# Minibinder design review: the DUF2285 domain-containing protein of Sandaracinobacter neustonicus

An aspartate stands out beside a run of leucines on the helical site of the target, the DUF2285 domain-containing protein from Sandaracinobacter neustonicus. Its partner here is a 70-residue minibinder. All structures and binding outcomes are computed predictions, and none comes from an assay.

Target sequence: MVESSPVTLDEPPAAEAITAYDHAHLTLYLQLLDFAQCGGDWQQGVREIFEADPTIDPERSRHVYEAHLARARWISEKGYRGLVSGS

Starting binder: MSYEEKAKKVVELFEEYLEKDSDFSDEQIEFYEKLIDAIENRRSISAARMLLKYFGPYSDEIKEAVEELL

Here is the predicted structure of the unmutated complex.
Amino acid sequence: MVESSPVTLDEPPAAEAITAYDHAHLTLYLQLLDFAQCGGDWQQGVREIFEADPTIDPERSRHVYEAHLARARWISEKGYRGLVSGS
Amino acid sequence: MSYEEKAKKVVELFEEYLEKDSDFSDEQIEFYEKLIDAIENRRSISAARMLLKYFGPYSDEIKEAVEELL
């Protein structure tokens, strides 16, 4: 089944700046940040935010969740200003 | 003030700032628009914190208005 969402990788591309992937997934990142701040469990996050079944491949599902949450935290704390090179 | 009134104030201040200053790239504007959507439609605290971090330094008025959301 193909959803109209952007393609979601197991890990966001690693970069020192915000990437096109990050722009396409910013809503997902915000959901993850708010969810984690409320004490949300990774399994619930996979189900609600990634709209997937965390029981099918728990190790991969947890990795996907944690990798995107880590990227979201980096963007929240450090990353955006490194994207802009023009003035 | 209600949350909705506070969020509207933030949007108004940014719109006024953008009219005066064209330094923002298309990517920064897109980033801002997604943060505002999350603030207005989902009451996202993380979006408000990012807005404060990335856009608050441009104006004390904007900084203060965003802080009222938190």

That aspartate, Asp34, hydrogen-bonds to binder residues 44 to 46, where a loop enters helix 3. Binder helix 2 lies against target His23, Leu26, Leu30 and Leu83, while helix 3 extends toward target residues Ile75 to Tyr80. Each step modifies the current lead, initially this starting binder.

## Step 1: M50L

Binder Met50, in helix 3, rests against target Leu30, Ile75 and Ser76. Predicted binding strength for M50L is far lower than for the current lead, so methionine stays. The variant cannot be placed reliably on the target. Branched leucine may fit poorly where the longer, flexible methionine bridges target helices.

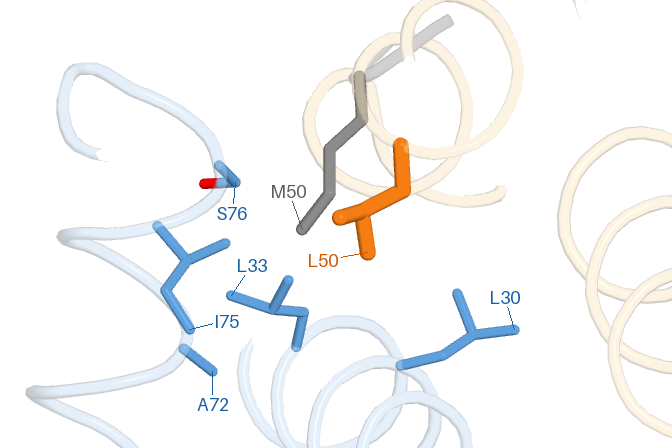
M50L near target Leu30, Ile75 and Ser76, with the old side chain gray, the new one orange and target residues blue. The close-ups each come from a single predicted structure, whose polar contacts are dashed; the description keeps to bonds found in a majority of the models.

## Step 2: E12R/I45K/S46A

Binder Glu12, in helix 1, has no lasting target contact. Ile45 and Ser46 bond to target Asp34 through their backbones; the serine also bonds through its hydroxyl and touches target Leu33. E12R/I45K/S46A is predicted to improve binding and becomes the current lead.

Lys45 and Ala46 preserve the backbone bonds and the Leu33 contact, although the hydroxyl bond and binder Arg49's bond to target Gln37 disappear. Alanine may steady the helix and lysine may complement the aspartate's charge, but their contributions cannot be separated from that of E12R.

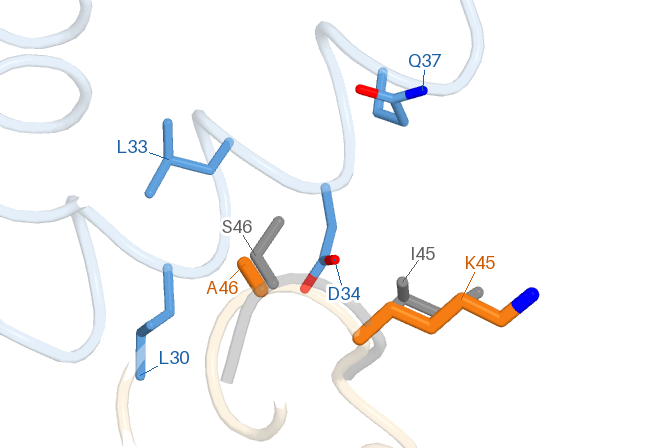
S46A and I45K beside target Leu30, Leu33, Asp34 and Gln37.

## Step 3: K34T

Binder Lys34, in helix 2, bonds to the backbone of target His23 and touches Leu26. The K34T variant is predicted to bind more tightly and is carried forward. Thr34 retains only the Leu26 contact. Binder Phe31 leaves target Ile18 and His23 for Tyr80, and binder Tyr54 gains a bond to the target's Lys78 backbone. The shorter side chain may let these aromatics settle better.

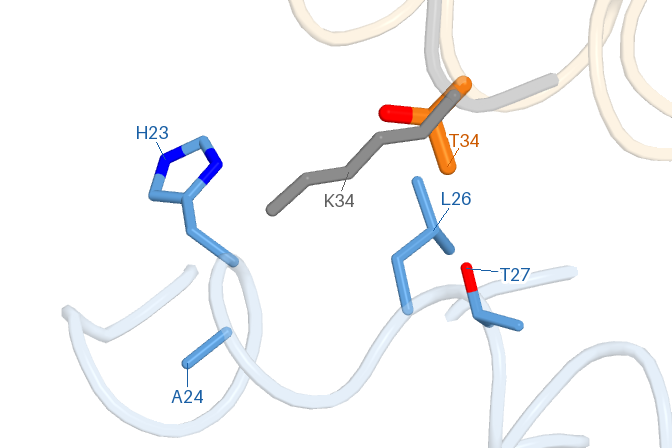
K34T with target His23, Ala24, Leu26 and Thr27.

## Step 4: R42L

Binder Arg42, in helix 2, grazes target Thr27 and Gln31. According to the prediction, R42L makes the binder about equally good at holding the target, and it is not adopted. Leucine brushes the same residues, suggesting a peripheral position. Binder Tyr54 adds a bond to the target's Ser76 backbone without evident benefit.

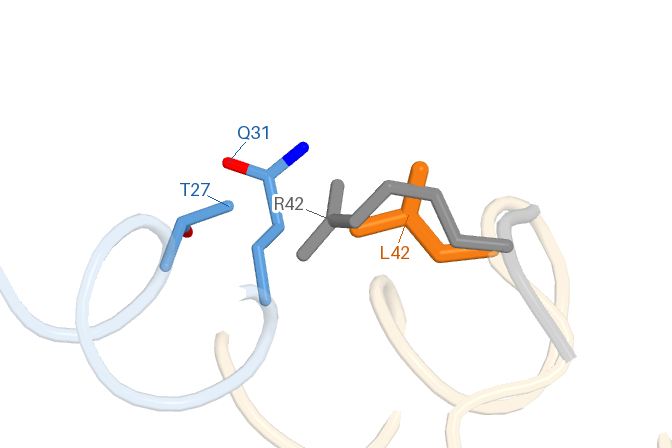
R42L beside target Thr27 and Gln31.

## Step 5: F31Y

Binder Phe31, in helix 2, nestles among target Leu26, Tyr80, Leu83 and Val84. The F31Y change badly hurts predicted binding and is dropped. Tyr31 touches His23, Leu26 and Leu83 but loses Tyr80 and Val84, while binder Tyr54 loses its bond to target Lys78. This largely nonpolar pocket probably accommodates the added hydroxyl poorly.

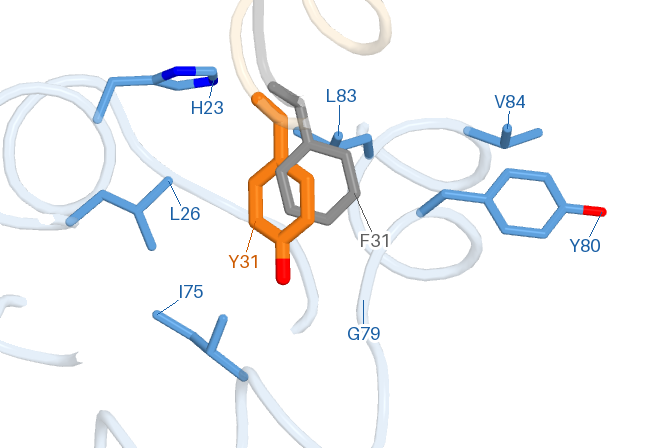
F31Y among target His23, Leu26, Tyr80, Leu83 and Val84.

## Step 6: E27L/Y32Q/R49Y

In binder helix 2, Glu27 bonds to target His23 and touches Leu83, while Tyr32 meets target Val84. Arg49, in helix 3, skims target Asp34 and Gln37. In modelled binding, E27L/Y32Q/R49Y is a large step backward, so the current lead stands.

The binder shifts. Leu27 touches His23 without bonding, Gln32 and Tyr49 hold no stable contact, and binder Lys53 loses its bond to target Glu77. Lost anchoring along helix 2 is plausible, though no replacement is tested alone.

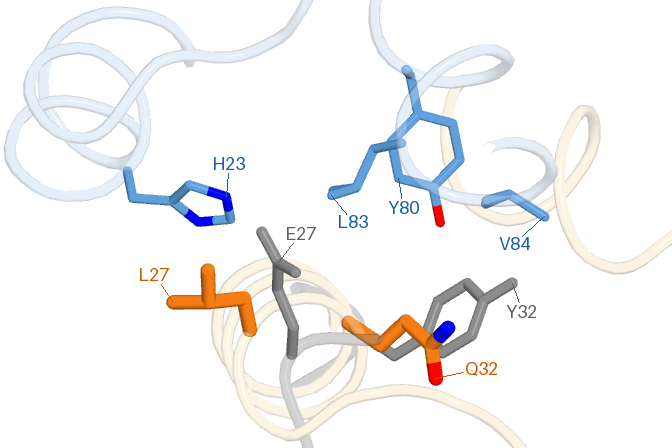
E27L and Y32Q near target His23, Tyr80, Leu83 and Val84.

## Step 7: R42K

Binder Arg42 makes only glancing contact with target Thr27 and Gln31. Computed binding strength for R42K is lower than for the current lead, and arginine stays. Lys42 brushes only Thr27, while binder Met50 and Lys53 gain contacts with target Leu30 and Ser76, respectively. These contacts do not explain the loss, and neither does charge, which lysine preserves.

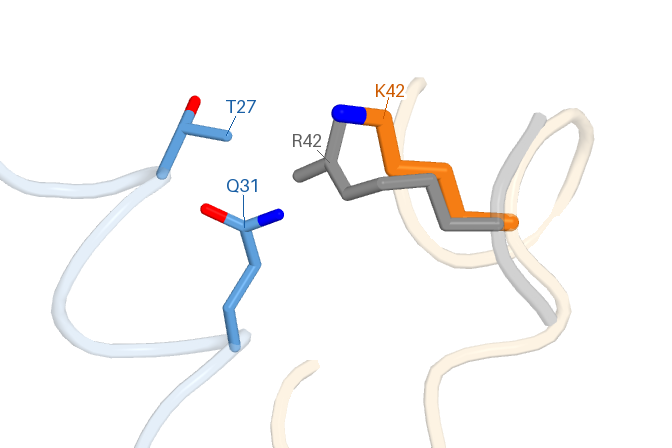
R42K beside target Thr27 and Gln31.

## Step 8: S44K

Binder Ser44, in the loop, hydrogen-bonds to target Asp34. S44K is expected to impair binding severely and is discarded. Lys44 hardly reaches the aspartate, and binder Lys45 loses its backbone bond to it. An opposite charge apparently cannot replace a short, well-placed hydroxyl.

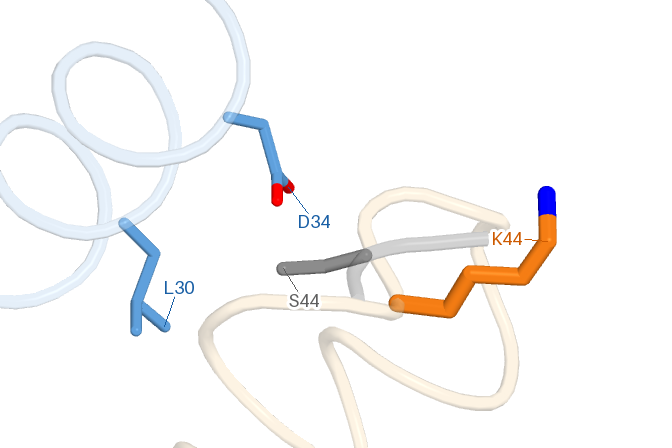
S44K with target Leu30 and Asp34.

## Step 9: S44Y

Tyrosine now replaces the same binder serine, the partner of target Asp34. The S44Y variant is predicted to bind far more loosely than the current lead and is not kept. Tyr44 finds no stable contact and the binder moves, separating its Gln28 from target Leu83 and its Phe31 from target Tyr80 and Leu83. Like lysine, tyrosine seems too large here.

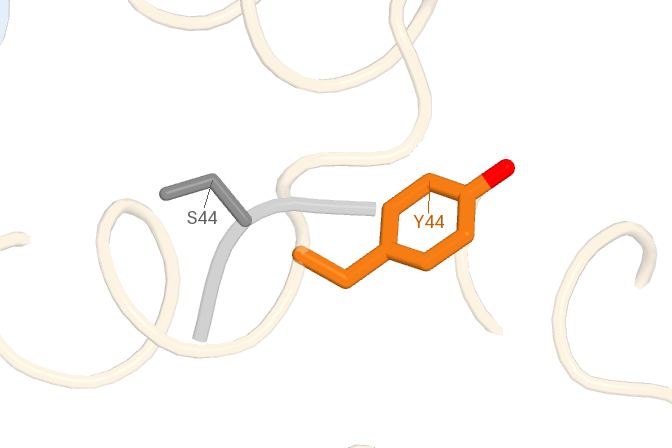
S44Y, with the old binder laid onto the new pose and no target residue near enough to draw.

## Step 10: E27L/K53Y/Y54R

Binder Glu27 bonds to target His23. In helix 3, Lys53 bonds to the target's Glu77 backbone, near the like-charged Arg81. Binder Tyr54 bonds to the backbones of target Ile75, Lys78 and Tyr80 and leans on Tyr80, Arg81 and Val84. According to the prediction, E27L/K53Y/Y54R makes the binder much worse at holding the target, and it is rejected.

Those hydrogen bonds vanish, leaving Leu27 against His23, Tyr53 against Tyr80 and Arg54 against Val84. Losing Tyr54's network is a likely contributor, but its effect is not isolated.

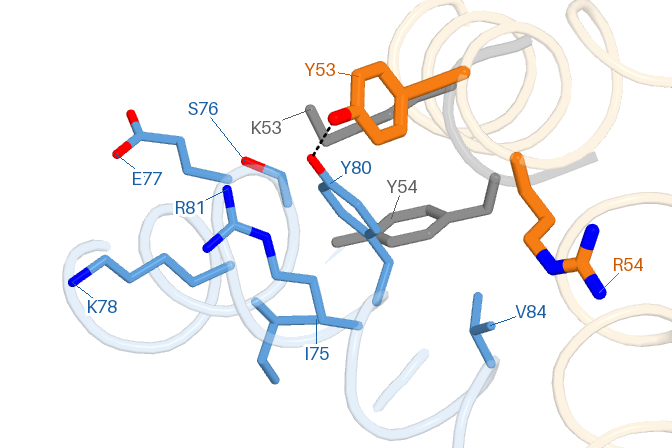
Y54R and K53Y near target Ile75, Glu77, Lys78, Tyr80, Arg81 and Val84.

## Step 11: E40V

Binder Glu40, in helix 2, makes no persistent target contact. In predicted binding, E40V is an improvement, and the variant becomes the current lead. Val40 also stays clear of the target, while binder Tyr54 gains a bond to the target's Ser76 backbone. That bond brings no benefit with R42L, so the contacts leave this gain unexplained.

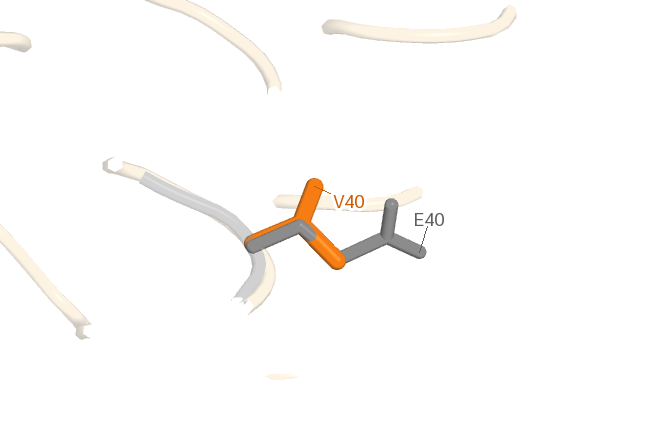
E40V, with no target residue close enough to draw.

## Step 12: Q28R/Y32F/L35M

Along binder helix 2, Gln28 touches target Leu83 and Val84 and bonds to the latter's backbone. Binder Tyr32 also meets Val84, and Leu35 meets target Leu30. The Q28R/Y32F/L35M change hurts computed binding and is set aside.

Arg28 keeps only Leu83, Phe32 disengages and Met35 retains Leu30. Binder Phe31 also loses Val84, and Tyr54 loses target Arg81. Together the replacements probably loosen the fit around Val84.

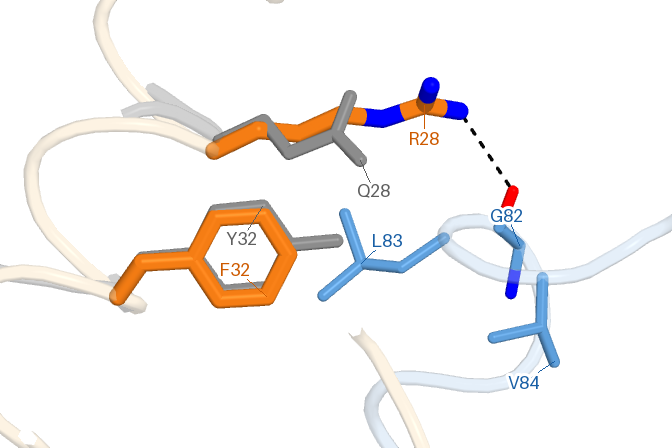
Q28R and Y32F beside target Gly82, Leu83 and Val84.

## Step 13: E15R

Binder Glu15, in helix 1, lies outside the interface. Predicted binding strength for E15R is about level with the current lead, which stays. Arg15 does not engage the target either, which may explain the tolerance. Binder Tyr54's bond to target Ser76 lapses at no apparent cost.

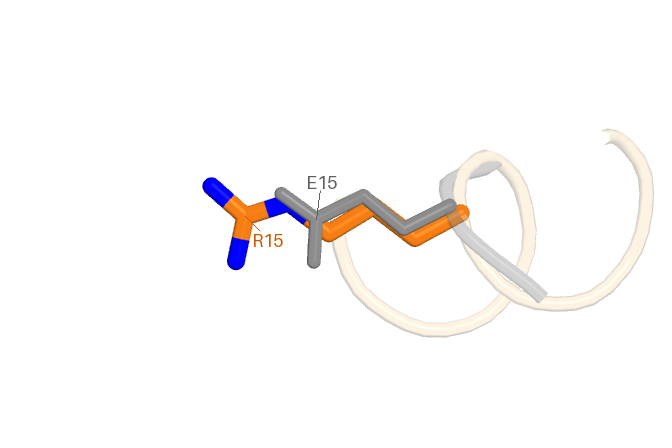
E15R, with no target residue within drawing range.

## Step 14: D26K

Binder Asp26, in helix 2, has no regular partner on the target. D26K is expected to make little difference to binding and is not retained. Lys26 likewise finds no partner, and the bond from binder Tyr54 to target Ser76 again disappears. Charge here seems unimportant.

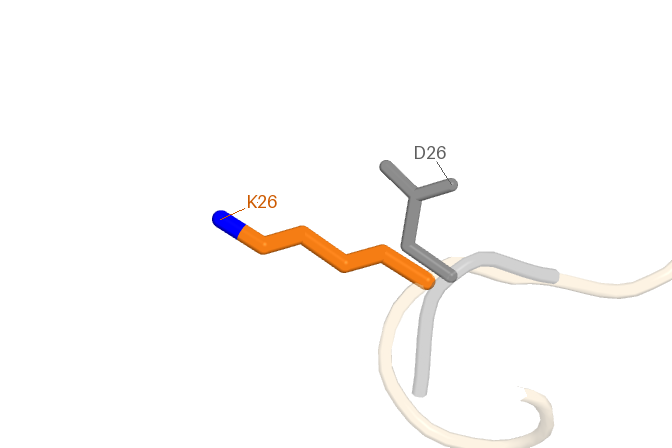
D26K, with no target residue near enough to show.

## Step 15: L35N

Binder Leu35, in helix 2, presses against target Leu30. The L35N variant is modelled as a far looser binder, so leucine stays. Asn35 only skims target Leu26 and Leu30, and binder Gln28 and Phe31 lose target Val84. New contacts from binder Met50 to those leucines do not compensate. A small polar amide probably suits this hydrophobic patch poorly.

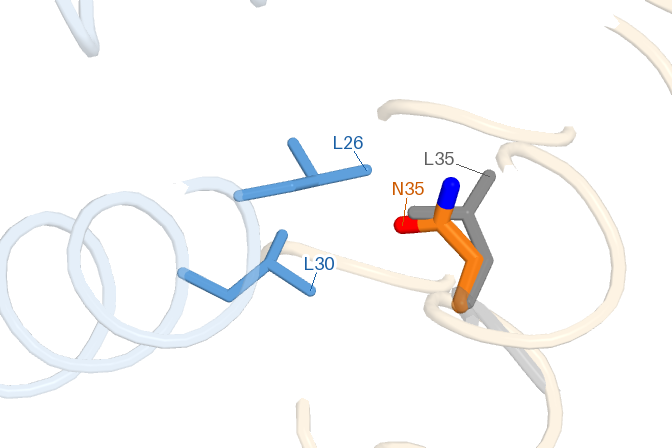
L35N beside target Leu26 and Leu30.

## Step 16: D60P

Binder Asp60, in helix 4, has no sustained target contact. According to the prediction, D60P makes the binder worse at holding the target, and it is dropped. Pro60 has none either, yet binder Glu27 loses target Leu83 and binder Gln28 loses target Val84. Proline's constrained backbone may alter the helical bundle enough to affect the interface.

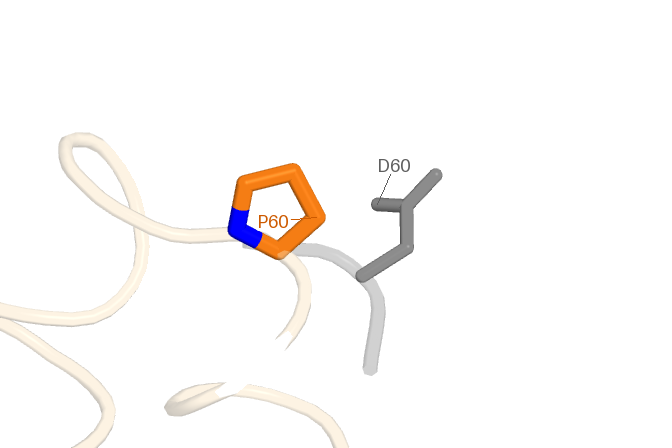
D60P, with no target residue close enough to appear.

## Step 17: F31L/L35R/A46S

Binder Phe31 sits among target Leu26, Tyr80, Leu83 and Val84. Binder Leu35 meets target Leu30, while Ala46 touches target Leu33 and bonds through its backbone to Asp34. The F31L/L35R/A46S change greatly hurts predicted binding and is rejected.

No dependable bound arrangement emerges. Ser46 is compatible with the starting interface, so the likelier causes are the lost ring and a charge placed against leucine, though neither is isolated.

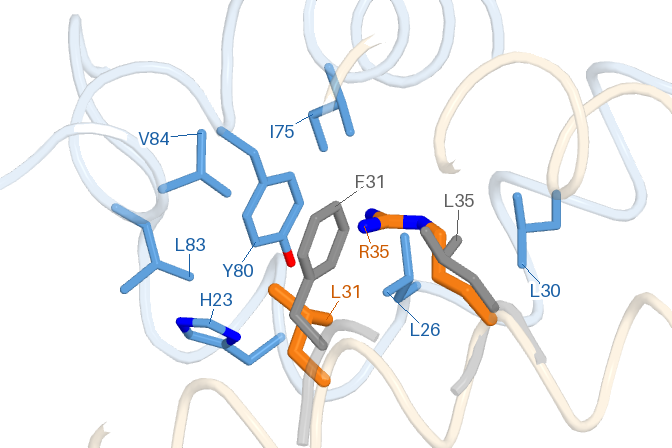
F31L and L35R laid onto the earlier design's pose, near target Leu26, Leu30, Tyr80, Leu83 and Val84.

## Step 18: T34I/S44D/R49F

Binder Thr34 touches target Leu26, Ser44 bonds to target Asp34, and Arg49 grazes target Asp34 and Gln37. In predicted binding, T34I/S44D/R49F is a major step backward, and the current lead stands. The variant's placement is too uncertain to assign contacts. Asp44 could repel the target's aspartate, consistent with the sensitivity of this position, but the other replacements may contribute.

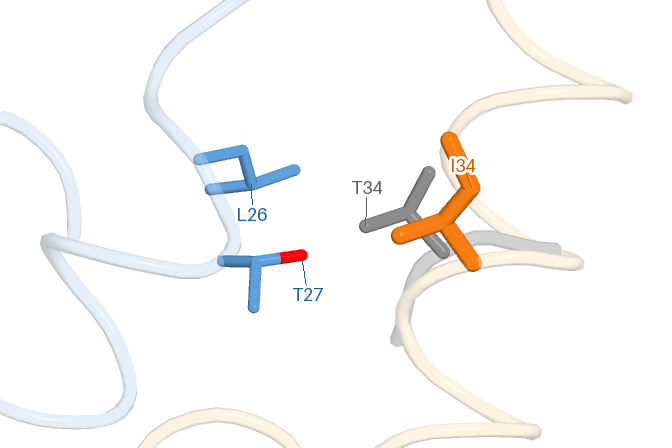
T34I laid onto the earlier design's pose, beside target Leu26 and Thr27.

## The resulting design: E12R/K34T/E40V/I45K/S46A

The best design overall comes from step 11 and includes the replacements of steps 2 and 3. It is predicted to bind far better than the start, with a confidently modelled interface.

Final binder: MSYEEKAKKVVRLFEEYLEKDSDFSDEQIEFYETLIDAIVNRRSKAAARMLLKYFGPYSDEIKEAVEELL

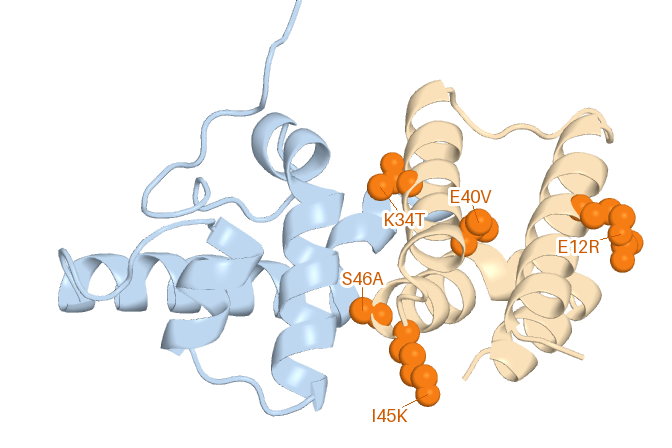
The final complex, with the target pale blue, the binder pale orange and side chains that differ from the start as orange spheres.

## What this target wants from a binder

At target Asp34, the predictions favor a small hydrogen-bonding residue, binder Ser44, followed by backbone bonds from positions 45 and 46. Lysine and alanine serve there, although their benefit is seen only together with E12R.

Over target Leu26, Leu30 and the stretch from Ile75 to Val84, they favor closely fitted nonpolar binder side chains: Phe31, Leu35 and Met50. Compact threonine is preferred to lysine at binder position 34. Binder Tyr54 supplies both a ring and bonds to the target backbone, while Glu27 engages target His23, and Gln28 and Tyr32 cover target Val84. These last residues look worth preserving, though the evidence comes from combined replacements.

The predictions disfavor bulk, and possibly negative charge, at binder position 44, a ring hydroxyl at 31, polar residues at 35, leucine at 50, lysine at 42 and proline at 60. Away from the interface, they tolerate charge reversal at 15 and 26 and favor valine over glutamate at 40.